Substitutions in an antibody Fv against a Streptomyces acyl carrier protein

The target is a Streptomyces acyl carrier protein, or possibly one domain of it: MTYHELTEMLATRFGVARDRMRPEATFTDVGLESLAVAELSVIVSEHTEGDTELLPSMSLASAAAAC

The starting Fv, numbered sequentially along each chain: VH: QVQLVQSGSELKKPGASVKVSCKASGYTSTRYLIHWVRQAPGQGLEWMGWINVDTGETTYADDFKGRFVFSLDTSVSTAYLQISSLKAEDTAVYYCARSLVGSYTFRYWGQGTLVTVSS VL: DIVMTQSPLSLPVTPGEPASISCKSSQSVFDPRLNMQELAWYLQKPGQSPQLLIYWGDERRSGVPDRFSGSGSGTDFTLKISRVEAEDVGVYYCKQGYKGIAFGQGTKLEIK

Every structure and every effect on binding described here comes from computation, not from experiment.

1. In CDR-L2, VL W56 packs against target I43 and E46. What does VL W56E do? Prediction: it is expected to hurt, and the starting design stays. No reliable pose emerges, so the reason is uncertain, though the lost ring packing may go uncompensated in this background.

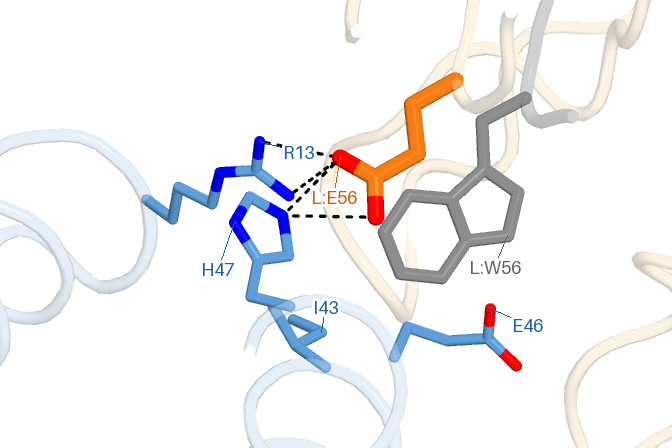
VL W56E near target R13, I43, E46 and H47, with the old side chain gray, the new one orange and target residues blue. In every panel, a dashed line is a polar contact in that particular model; the text counts only contacts that most of the models share.

2. In CDR-H3, VH S103 hydrogen-bonds to and packs against target E46, which VH T105 only grazes, while VL R33 in CDR-L1 rests on target E39. How does VH S103N + VH T105I + VL R33I fare? Prediction: a large loss, and nothing is kept. The variant cannot be placed confidently, and no single substitution can be blamed.

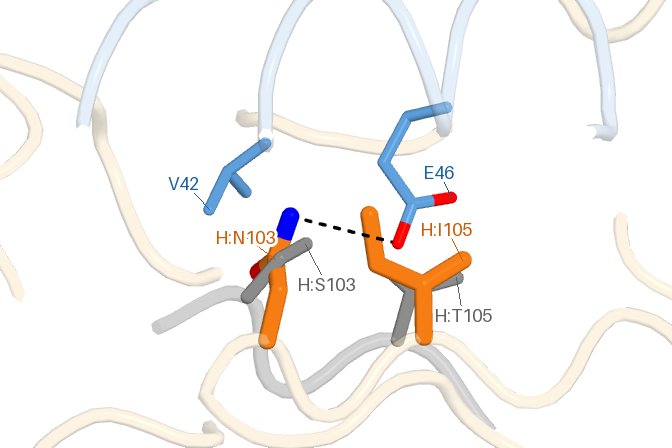
VH S103N + VH T105I beside target V42 and E46.

3. VH T105 grazes target E46, VL D31 in CDR-L1 has no steady contact, and VL W56 lies on target I43 and E46. What comes of VH T105I + VL D31L + VL W56E? Prediction: a gain, making this the best design so far. VH I105 packs on target E46, while VL L31 stays out of steady contact. VL E56 forms a salt bridge with target R13, and both hydrogen-bonds to and packs against target H47. VL L34 gains packing on target F14 and VL E59 on target H47, while VH S29, L100 and S103 lose some. Since VL W56E alone is inferior by the score, its new polar contacts seem to pay off only in combination.

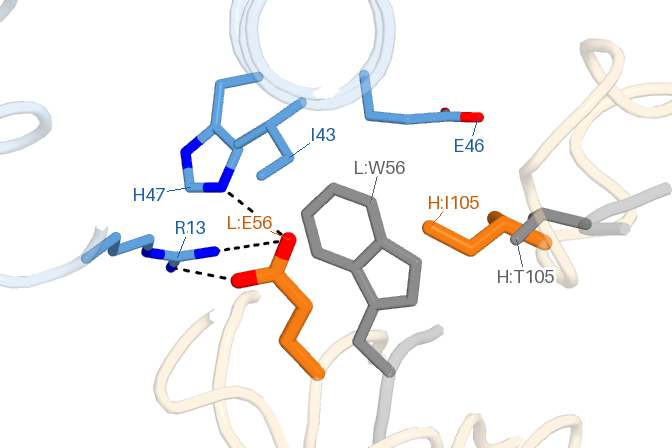
VL W56E + VH T105I with target R13, I43, E46 and H47.

4. VH Y104, in CDR-H3, has no lasting contact with the target. Does VH Y104D matter? Prediction: it is superior by the score and is carried forward. The aspartate makes no steady contact either, so contacts do not explain the result.

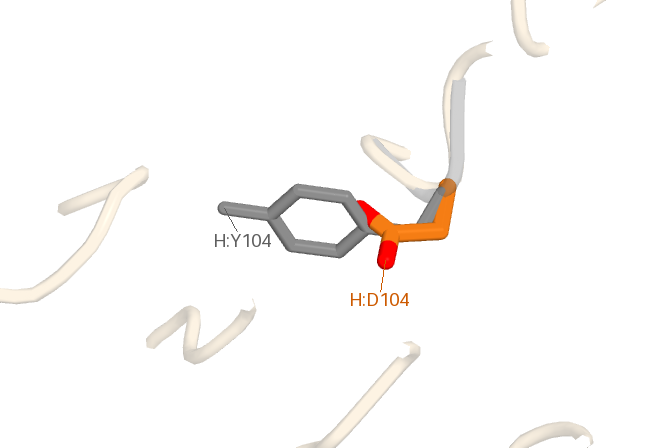
VH Y104D, with no target residue close enough to draw.

5. VL N35, in CDR-L1, hydrogen-bonds to the backbone of target T12 and packs on target R13. What happens with VL N35L? Prediction: essentially no change, and the asparagine stays. Leucine only brushes those two residues, but the backbone of VL L34 gains a hydrogen bond to target R13, which may offset the loss.

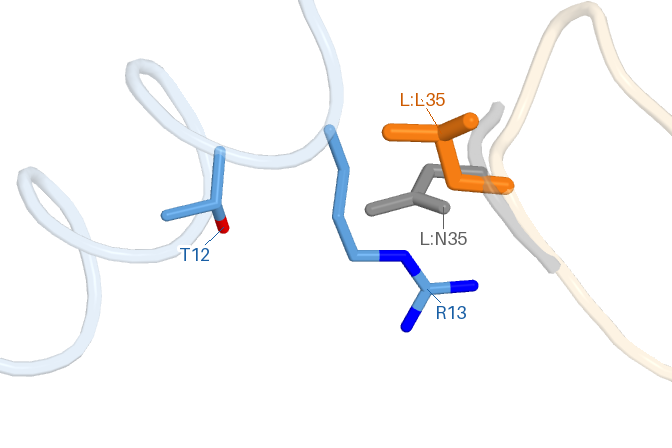
VL N35L beside target T12 and R13.

6. VL R61, in CDR-L2, makes only glancing contact with target E49. What is the effect of VL R61Y? Prediction: it is expected to hurt badly and is dropped. There is no dependable pose to inspect. The arginine may offer longer-range attraction to this acidic loop, or help shape its own CDR.

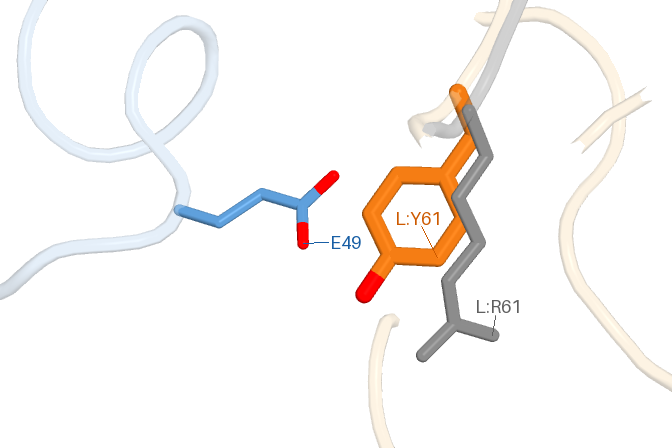
VL R61Y near target E49.

7. VH S29, in CDR-H1, hydrogen-bonds to target D51, and VL E59, in CDR-L2, packs on target H47. Where does VH S29G + VL E59Y lead? Prediction: affinity is predicted to increase, and both substitutions join the best design so far. Glycine gives up the hydrogen bond, while tyrosine keeps the packing on target H47. An aromatic ring may suit the flat histidine better, though the two substitutions are not tested separately.

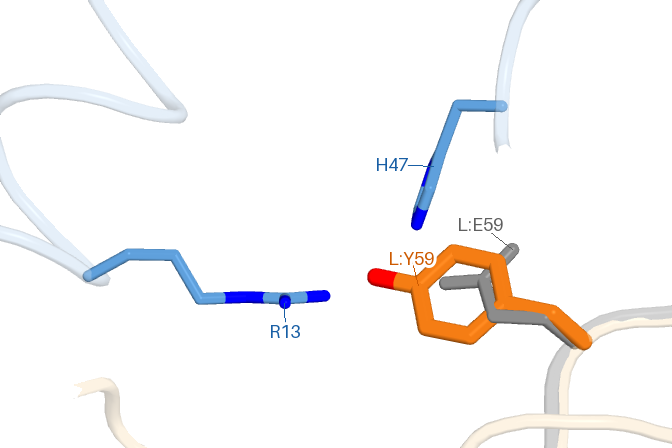
VL E59Y with target R13 and H47.

8. VH I105 packs on target E46, and VL Y59 on target H47. How does VH I105R + VL Y59L compare? Prediction: the pair is predicted to destabilize the complex greatly and is set aside. No trustworthy pose results. Arginine near a glutamate sounds attractive, but any benefit may be outweighed by disturbed packing at either position.

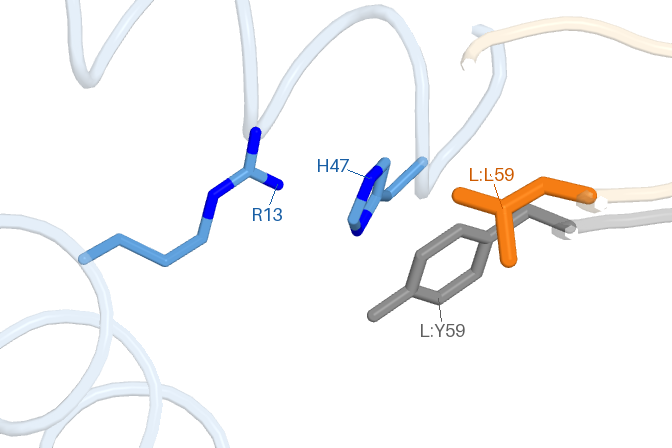
VL Y59L near target R13 and H47.

9. VL L34, in CDR-L1, packs against target F14 and I43. What follows from removing its side chain with VL L34G? Prediction: a loss, so leucine stays. Glycine makes a backbone-to-backbone hydrogen bond with target R13, VL Y59 also hydrogen-bonds to that residue, and VL R33 gains packing on target E39. These additions apparently cannot replace leucine's cover of a hydrophobic patch.

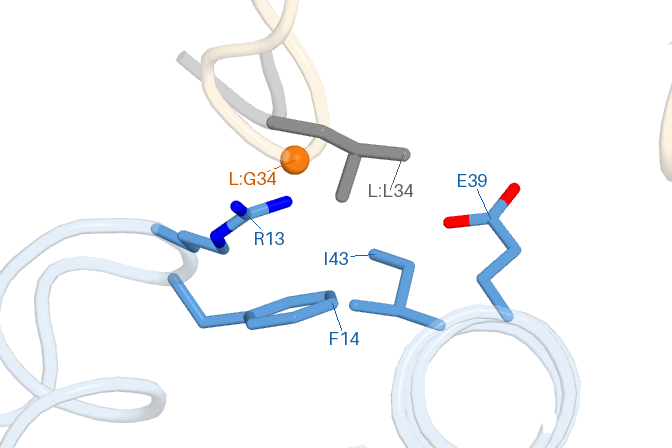
VL L34G among target R13, F14, E39 and I43.

10. VL R33 now forms a salt bridge with target E39, and VL S62, in CDR-L2, hydrogen-bonds through its backbone to target E49. What does VL R33Y + VL S62F bring? Prediction: the variant is far inferior by the score, and neither substitution is kept. Its pose is uncertain. Tyrosine cannot supply the salt bridge and phenylalanine may crowd the loop, but their shares are unknown.

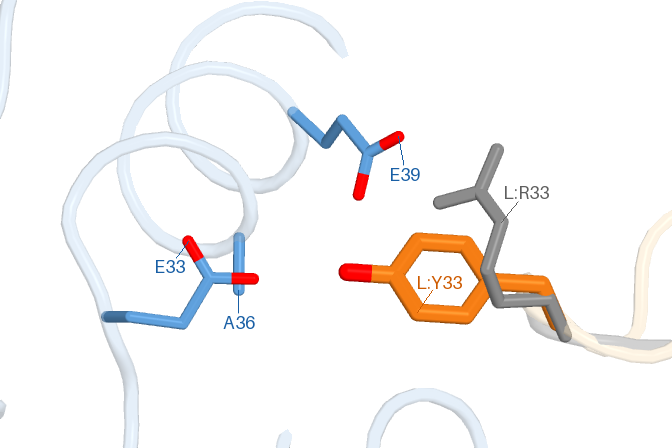
VL R33Y, laid onto the earlier design's pose, with target E33, A36 and E39.

11. VH L100, in CDR-H3, packs on target E46, and the framework residue VL Y55 packs on target H47. What about the more polar VH L100Q + VL Y55H? Prediction: a steep drop in predicted affinity, and the pair is discarded. Glutamine hydrogen-bonds to target E46 and the backbone of target V42, while histidine packs on target E46 instead of H47. The new bonds may not repay the lost packing and the cost of stripping water from polar groups.

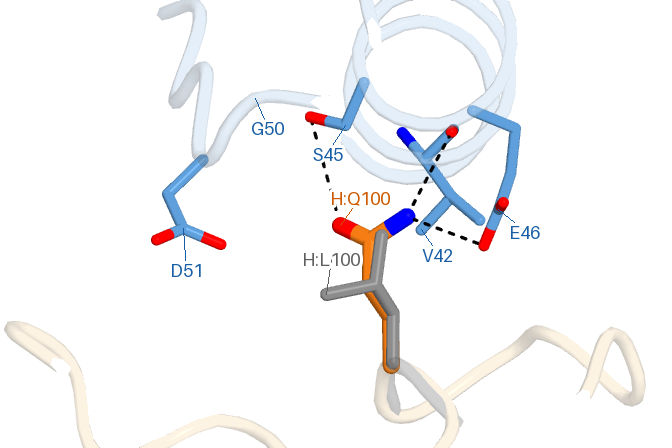
VH L100Q with target V42, S45, E46, G50 and D51.

12. VH I105 rests on target E46, VL L34 on target F14 and I43, and VL Y55 on target H47. What results from VH I105L + VL L34I + VL Y55V? Prediction: a large loss, leaving the best design so far unchanged. No convincing pose is found. All three replacements are hydrophobic, so side-chain shape or the missing ring may matter, but none is isolated.

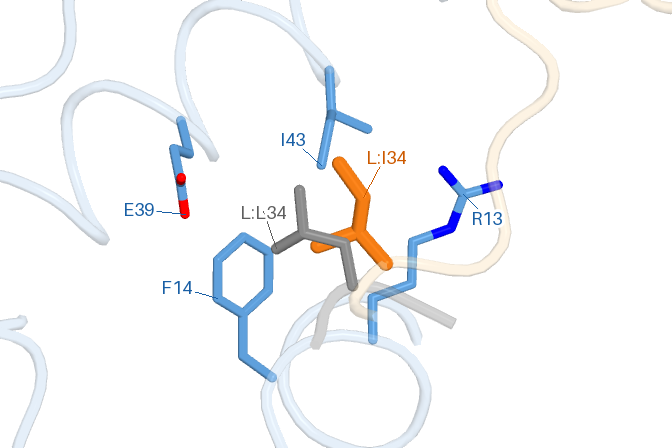
VL L34I near target R13, F14, E39 and I43.

13. VH I105 packs on target E46, VL E56 pairs with target R13 and H47, and VL Y59 also lies against that histidine. How does VH I105V + VL E56S + VL Y59L do? Prediction: it is expected to hurt severely and goes no further. The pose is unreliable. Shrinking three contacting side chains and removing the charge facing target R13 plausibly leaves too little to hold the site.

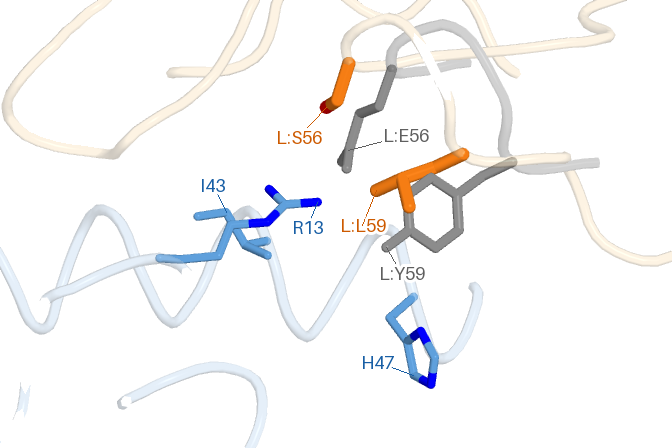
VL E56S + VL Y59L with target R13, I43 and H47.

14. VL R33 pairs with target E39, and VL Y55 packs on target H47. What is the answer for VL R33N + VL Y55E? Prediction: the complex is predicted to be strongly destabilized, so both original residues stay. With no credible pose, one can only suggest that losing a positive charge and adding a negative one near target E46 suits this acidic surface poorly.

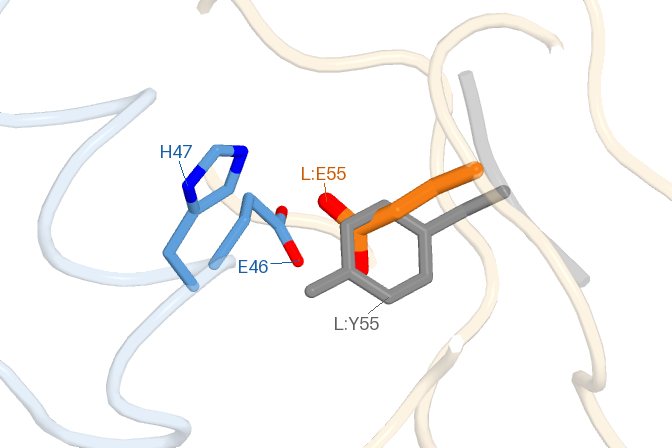
VL Y55E beside target E46 and H47.

15. VL Y59 lies against target H47. What does VL Y59I do by itself? Prediction: predicted affinity decreases, and tyrosine is retained. Isoleucine makes only faint contact with target R13 and H47. This suggests that the ring's reach and flat face matter more than hydrophobicity alone, consistent with both variants containing VL Y59L.

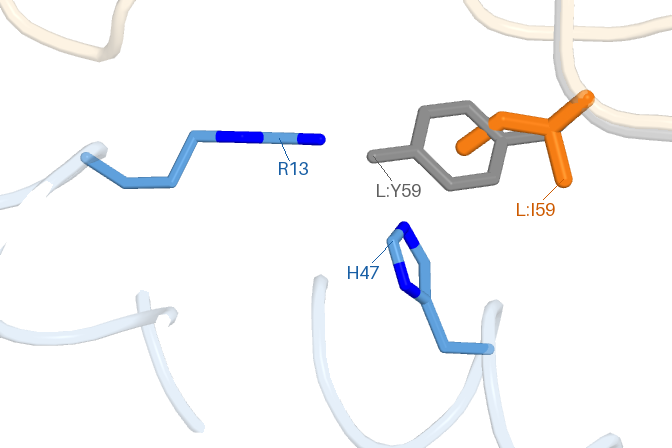
VL Y59I near target R13 and H47.

16. VL L34 covers target F14 and I43, VL N35 packs on target R13, and VL Y59 on target H47. What happens with VL L34Q + VL N35D + VL Y59D? Prediction: it is much inferior by the score and is not adopted. Glutamine keeps packing on target I43, hydrogen-bonds to target E39 and makes a backbone hydrogen bond to target R13, but leaves target F14. The aspartates at VL 35 and 59 merely graze target R13 and H47, respectively, and VL Y55 and E56 lose their packing on the histidine. Polar contacts again seem a poor trade for packing.

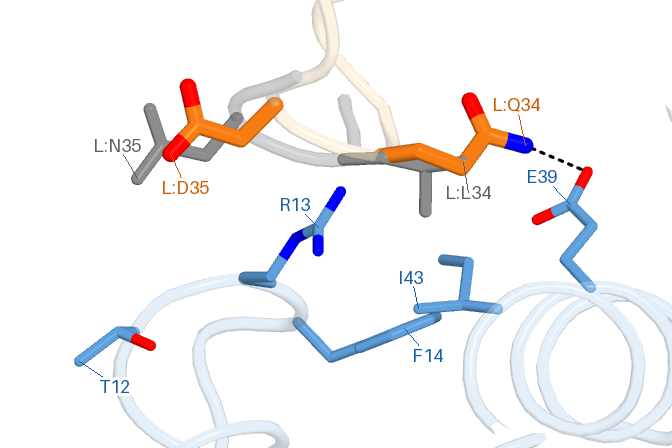
VL L34Q + VL N35D with target T12, R13, F14, E39 and I43.

The best design overall is variant 7, carrying VH S29G + VH Y104D + VH T105I + VL D31L + VL W56E + VL E59Y. It shows a large predicted gain over the start, with a moderately confident interface.

Its sequence is: VH: QVQLVQSGSELKKPGASVKVSCKASGYTGTRYLIHWVRQAPGQGLEWMGWINVDTGETTYADDFKGRFVFSLDTSVSTAYLQISSLKAEDTAVYYCARSLVGSDIFRYWGQGTLVTVSS VL: DIVMTQSPLSLPVTPGEPASISCKSSQSVFLPRLNMQELAWYLQKPGQSPQLLIYEGDYRRSGVPDRFSGSGSGTDFTLKISRVEAEDVGVYYCKQGYKGIAFGQGTKLEIK

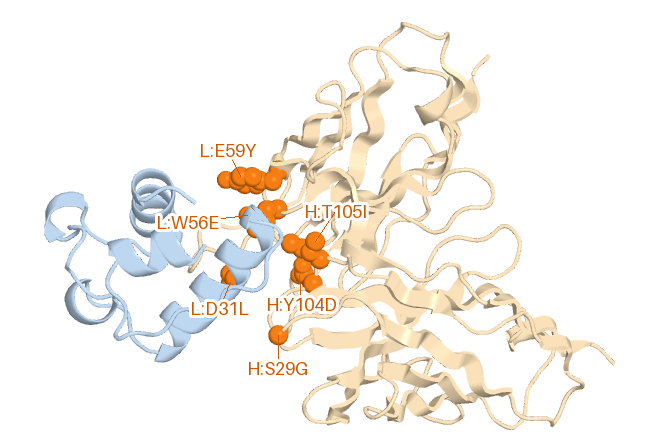
The whole final complex, with the target pale blue, the binder pale orange and side chains that differ from the start as orange spheres.

What does this target want from a binder? Around its helical E46, the predictions favor packing from VH L100 and I105, a hydrogen bond from VH S103, and a positive charge at VH R107, which forms salt bridges with target E46 and E49. VL R33 similarly meets target E39, and the backbone of VL S62 holds target E49. Target H47 is best served by the rings of VL Y55 and Y59, together with VL E56, which also pairs with target R13 but appears useful only alongside other substitutions. Target F14 and I43 favor a hydrophobic side chain, leucine, at VL 34, while VL 35 tolerates asparagine or leucine.

The predictions argue against giving up packing for extra hydrogen bonds, replacing the VL tyrosines with smaller residues, or removing arginines near the target's glutamates, even the peripheral VL R61. The evidence is clearest at VL 34, 59 and 61, where single substitutions isolate the effect. Elsewhere it rests mostly on combined substitutions and modelled contacts.